Mutating a minibinder against Ceratopteris richardii thioredoxin

Target thioredoxin: MASRGLVKVNDAIFDGARDCPIVVDFYATWCGPCLLLSQELEQLMAEYGEKVKFLKVDRDEEYELATDLKIEGFPTSVFVSKDAEKNVIRTEGLFPSDVIRNIIENEL

Starting minibinder, 85 residues: PLSKSEVQDLRDRAQYILENVDLSKDDRIHVRSFYDLFEFLKVRPEITNREIREINRHQLDYVVNSKNPAVREFGRRLDATLRSN

Modelled complex:
């Protein structure tokens, strides 16, 4: 059974009809820094509202997806631009909201 | 909260292990996770030792009990540092 509230990441990343940039948070339930990143992302979710879509993916519940995307460290963030010609950006590790905002503003 | 010197010391110790010790996949994930935490604490220095222990209790437990001696020593030093304040 797919995770509740989870949007298919492949569809979100590769479908052509995107209204806004997408930030995907790949996490594991035992991962303390994942909790800290989630807190930083909640600040950004409040700030951006509908302008950026924030998705969370439990690696264990979406194991095939995480494996296909080669998610090997936690947390891992994937940033997808509204512009289909821009590259997808990946980061591994825990970053404060200021760094993530900079990526959203300058790269997506 | 951890002092700036405590954060830097723990970060340097985690980095040394990541660069110089043969680690299982799980050991590497957990030590790297703490390295990332210490870098984050440089910009969020107000996080208390209690919060750090509670948020990371699973991973602290893992490193404190690791079968790898270098990881275990790191875990026990981290745990002791978090309890000294």

The site on the target takes in W30, G32 and P33 of the WCGPC active-site motif, the helix that continues through L35, L36 and E40, and a neighboring stretch from G93 to V99. It is largely nonpolar, with acidic side chains at E40 and D98.

At the start, F40 on binder helix 2 lies against target L36, E40, L94, F95 and P96. Binder V43 meets target P96, and R44, in the following loop, forms a salt bridge with target E40. From binder helix 3, I55 covers target G32, L35 and L36, while H58 and Q59 rest on target W30. Q59 also hydrogen-bonds to the target backbone at G32. All structures, gains and losses here are computed, not measured.

Step 1. Binding is evaluated for S33E/D36V/N56F, which is predicted to help. All three original residues only graze the target. Now binder E33 hydrogen-bonds to the target's G32 backbone and leans on its P33, V36 meets target P33 and L94, and F56 covers target G32, P33 and L36. Binder Q59 trades packing against target W30 for a hydrogen bond to its backbone, while F40 loses target F95 and I55 loses target L36. Burying more nonpolar surface plausibly helps, though no single mutation can be credited. This becomes the template, the best design so far and the base for further mutations.

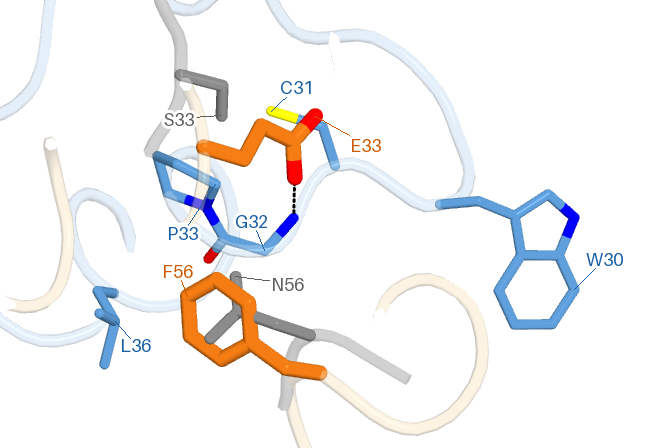
N56F and S33E beside target W30, G32, P33 and L36, with old side chains gray, new ones orange and target residues blue. The close-ups each come from a single predicted structure, whose polar contacts are dashed; the discussion ignores those that don't recur across predictions.

Step 2. Per the model, R44D/F56Q probably impairs recognition of the target severely. No reliable bound arrangement emerges. In the template, R44 pairs with target E40 and hydrogen-bonds to target S97, so aspartate would put like charges together. Glutamine also removes the ring covering target P33. Either could be responsible.

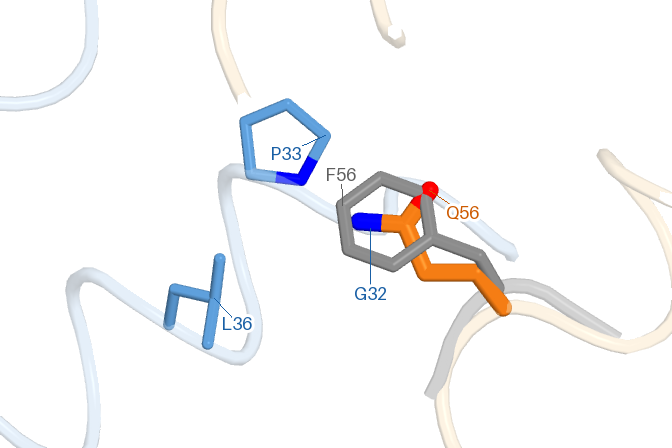
F56Q laid onto the template's pose, with target G32, P33 and L36.

Step 3. With R44Q/R57W on the binder, predicted affinity falls far below the template's. The model cannot place this variant with confidence. Binder R57 has no stable target contact to lose, which casts suspicion on the missing charge at 44, although a bulky tryptophan could cause trouble of its own.

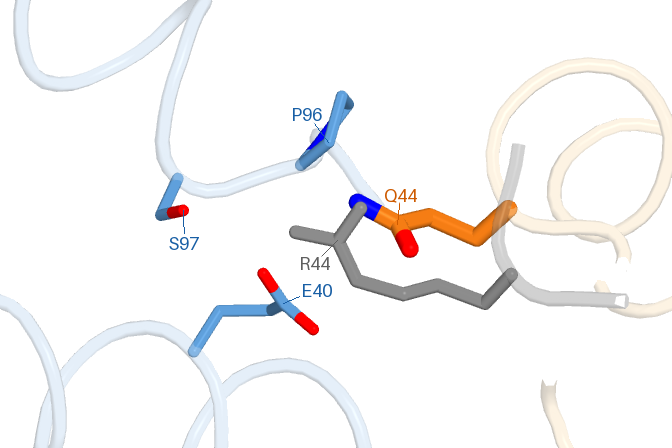
R44Q with target E40, P96 and S97.

Step 4. The E33D/I55L variant is compared with the template, and its computed binding is worse. Binder D33 still touches target P33 but lacks the hydrogen bond to the G32 backbone, presumably because it is a carbon shorter. Leucine at 55, branched differently from isoleucine, shifts from target G32 and L35 to L36 and Q39. Even conservative swaps can rearrange contacts.

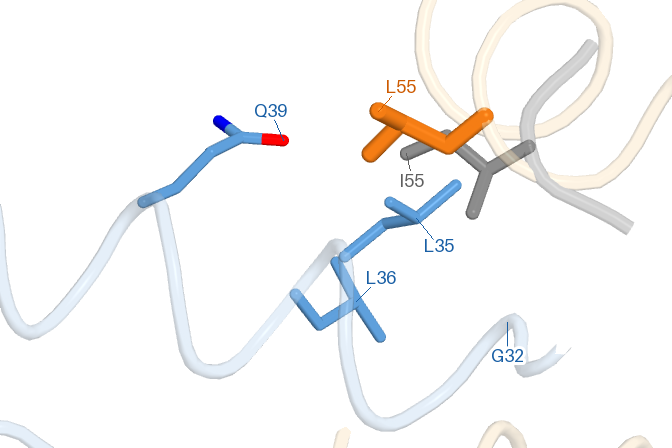
I55L with target G32, L35, L36 and Q39.

Step 5. The modelled interaction of V36I/Q59W loses a great deal of strength against the template. There is no trustworthy complex to inspect. Tryptophan replaces the amide that bonds to the target's W30 backbone, and isoleucine adds bulk where valine already meets target P33 and L94, so crowding is a reasonable guess.

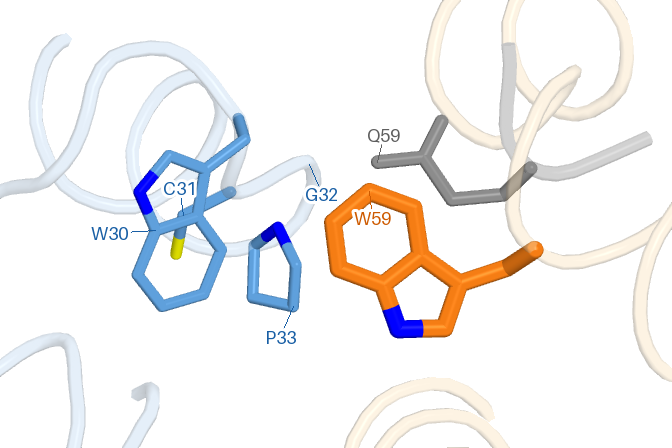
Q59W with target W30, C31, G32 and P33.

Step 6. Evaluating V36D/V43Y/F56Y shows a gain in predicted binding. Binder Y43 keeps target P96 and extends to D98, while Y56 covers the same residues as the phenylalanine. Binder R44 adds a salt bridge to target D98, F40 regains target F95, and I55 regains target L36. In exchange, the restored binder D36 only brushes target G93 and L94, and binder E33 and Q59 lose their hydrogen bonds to the target backbone. The wider packing and added charge pairing seem to outweigh those losses. This is the new template.

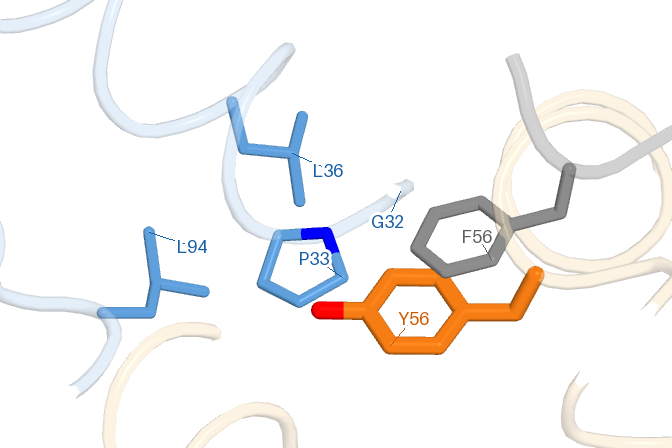
F56Y with target G32, P33, L36 and L94.

Step 7. According to the model, E33K/F40L/I47Y probably leaves recognition much poorer. Binder K33 still meets target P33, but L40 fails to reach target F95. Binder Y47 makes fuller contact with target L36 and hydrogen-bonds to Q39, while R44 exchanges its salt bridge to target D98 for a hydrogen bond to target Q43. The new contacts apparently do not repay what is lost.

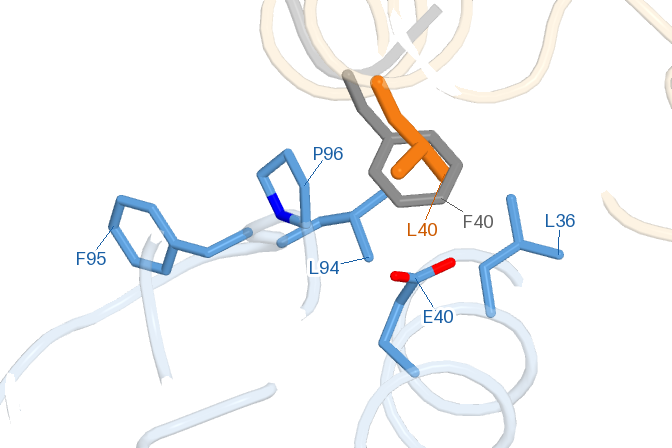
F40L with target L36, E40, L94, F95 and P96.

Step 8. Putting F40L/Y43K on the binder decreases expected affinity relative to the template. The binder docks differently: L40 sits against target W30, away from the patch phenylalanine occupies, and K43 holds no lasting contact in place of tyrosine's with target P96 and D98. This suggests that one or both rings help set the orientation.

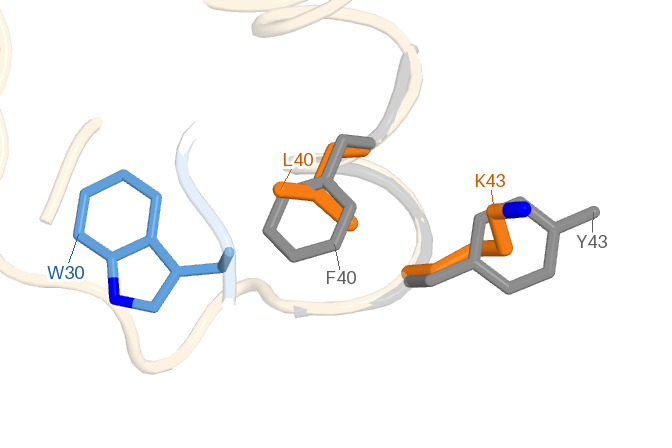
F40L and Y43K with target W30, the old binder laid onto the new pose.

Step 9. Set against the template, I47W/Y56L is predicted to bind far worse. Its placement is too uncertain to read contacts from. Binder I47 only skims target L36, so tryptophan adds much bulk at the edge of the site, and leucine probably cannot match the broad face that Y56 lays over target G32, P33 and L36.

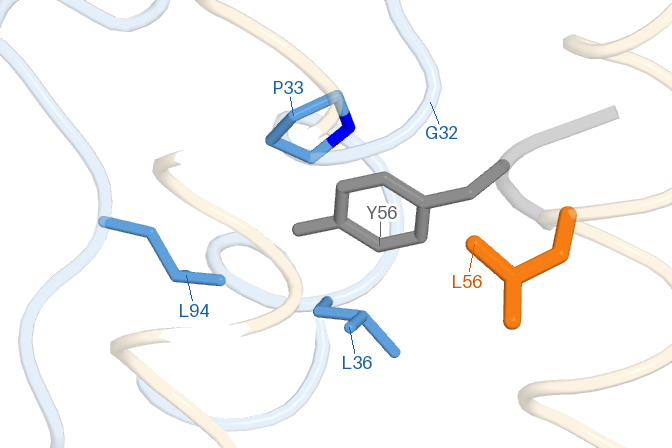
Y56L with target G32, P33, L36 and L94.

Step 10. The interaction made by E33F/D36V/Y56V is computed to be much weaker than the template's. No convincing docking results. Valine at binder 36 is tolerated in step 1, so the likelier causes are the shrunken side chain at 56 or the new ring at 33, next to target P33.

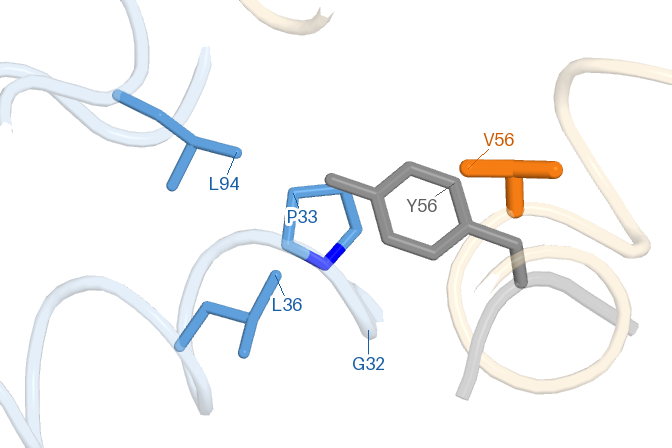
Y56V with target G32, P33, L36 and L94.

Step 11. Binding is evaluated for I47V/Y56L/Q59P, which is predicted to hurt badly. Binder L56 retains target G32 and P33 but loses L36, V47 and P59 make no persistent contact, and I55 loses target L35. Proline lacks a backbone NH and may also distort helix 3, which carries much of the interface.

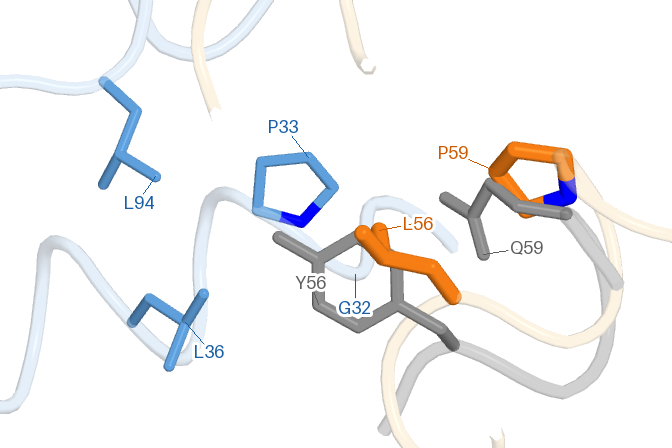
Y56L and Q59P with target G32, P33, L36 and L94.

Step 12. Per the model, Y43V/Q59D/R77K probably impairs recognition. Binder V43 keeps target P96 but not D98, and the salt bridge from R44 to target D98 disappears too. Binder D59 is as marginal as the glutamine, and position 77 on helix 4 has no regular contact either way. That bridge arrives with Y43 in step 6 and leaves with it here, hinting that tyrosine supports it.

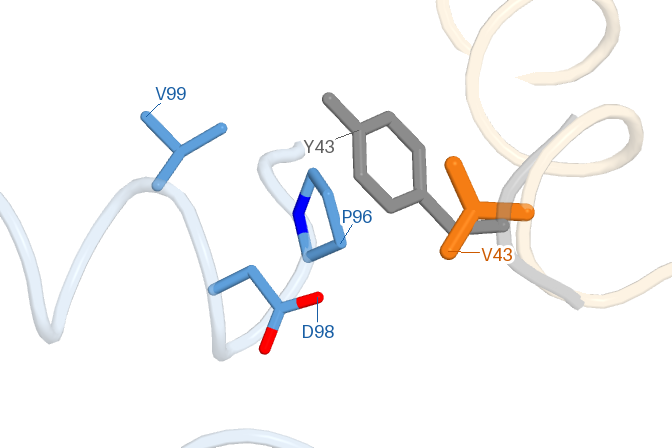
Y43V with target P96, D98 and V99.

Step 13. With F40L/Y56E on the binder, predicted affinity drops steeply from the template's. The model settles on no dependable pose. Both mutations remove rings that lie against target L36, and glutamate would bring a charge onto nonpolar surface, where shedding its water is likely costly.

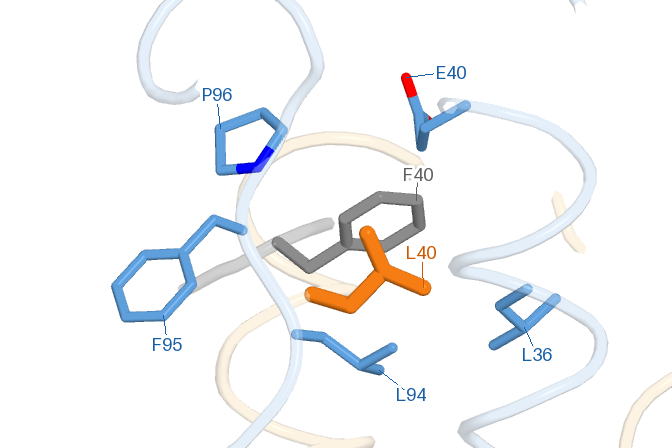
F40L near target L36, E40, L94, F95 and P96.

Step 14. The D36I/F40H/I55W variant is weighed against the template, and its modelled binding is far worse. Without a credible complex, the cause is uncertain. Histidine is more polar than phenylalanine and may suit target L94, F95 and P96 poorly. Tryptophan may not fit where I55 meets target G32, L35 and L36, and isoleucine adds bulk near target G93.

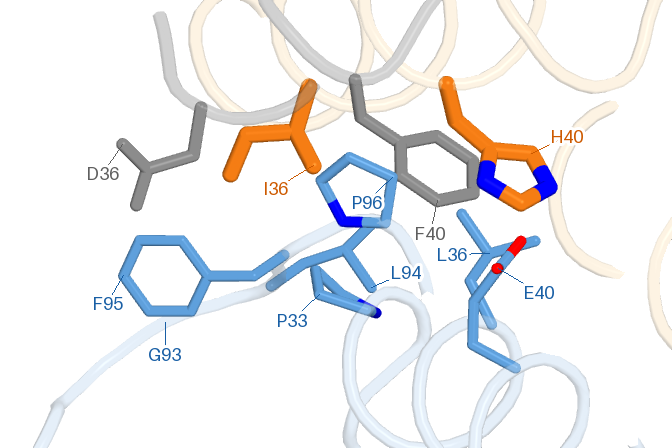
F40H and D36I with target P33, L36, E40 and G93 through P96.

Step 15. The predicted interaction of D36Y/R44Y loses much of the template's strength. The bound geometry is unresolved. Tyrosine at 44 cannot replace arginine's salt bridges with target E40 and D98, and a large ring at binder 36 may crowd target G93 and L94.

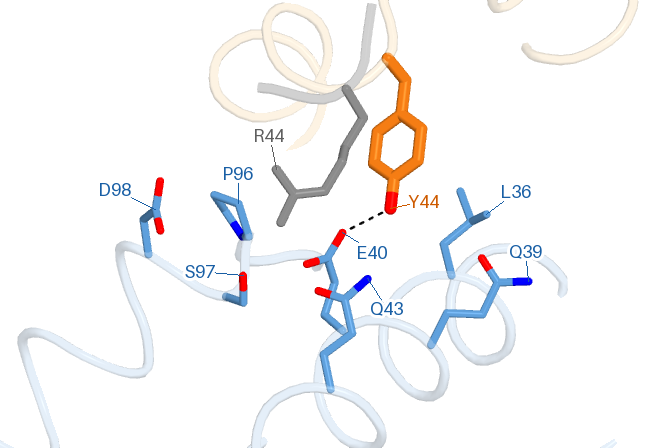
R44Y with target residues including E40, Q43, S97 and D98.

Step 16. Binding is evaluated for Q59E/A80S, which is predicted to help. Where binder Q59 only grazes target G32 and P33, E59 hydrogen-bonds to the G32 backbone. That glycine lies at the start of a target helix, where free NH groups generally welcome a carboxylate. Binder position 80 has no stable target contact before or after, so E59 is the likelier contributor, though it is not tested alone. Both mutations are kept.

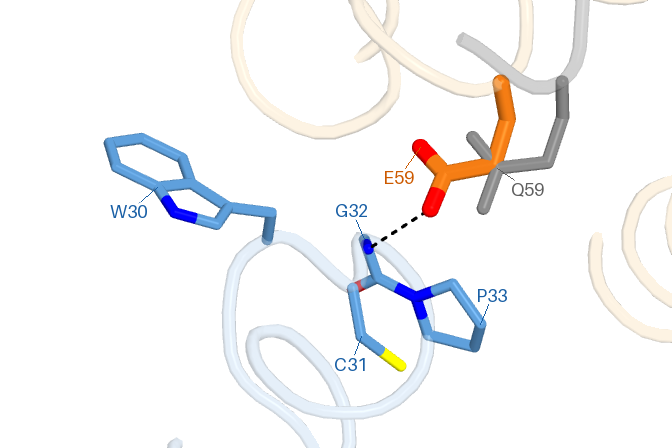
Q59E with target W30, C31, G32 and P33.

The step 16 design is the best overall. It carries S33E/V43Y/N56Y/Q59E/A80S, has a confidently modelled interface, and is predicted to bind far better than the starting design.

Final sequence: PLSKSEVQDLRDRAQYILENVDLSKDDRIHVREFYDLFEFLKYRPEITNREIREIYRHELDYVVNSKNPAVREFGRRLDSTLRSN

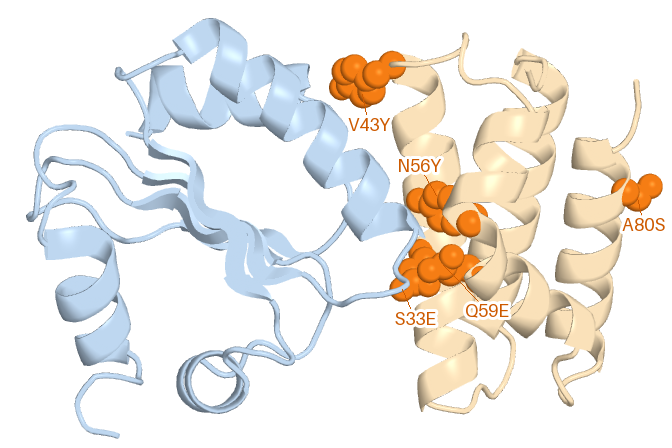
The whole final complex, with the target pale blue, the binder pale orange and side chains that differ from the start as orange spheres.

So what does this target want? Every step changes several residues, so preferences at single positions are inferences. The predictions favor aromatic rings over its nonpolar surface: binder F40 on the patch formed by target L36 and L94 to P96, tyrosine or phenylalanine at 56 over target G32, P33 and L36, and Y43 along target P96, D98 and V99. They also favor arginine at binder 44, facing target E40, S97 and D98, and glutamate at 59 for the target's G32 backbone. Binder E33 against target P33, I55 against target L35 and H58 against target W30 complete the interface.

The predictions disfavor variants that take the positive charge from binder 44, put leucine or histidine at 40, or give up the ring at 43 or 56. They also suggest caution with residues larger than valine or aspartate at 36, bulky rings at 47, 55 or 59, and proline in helix 3.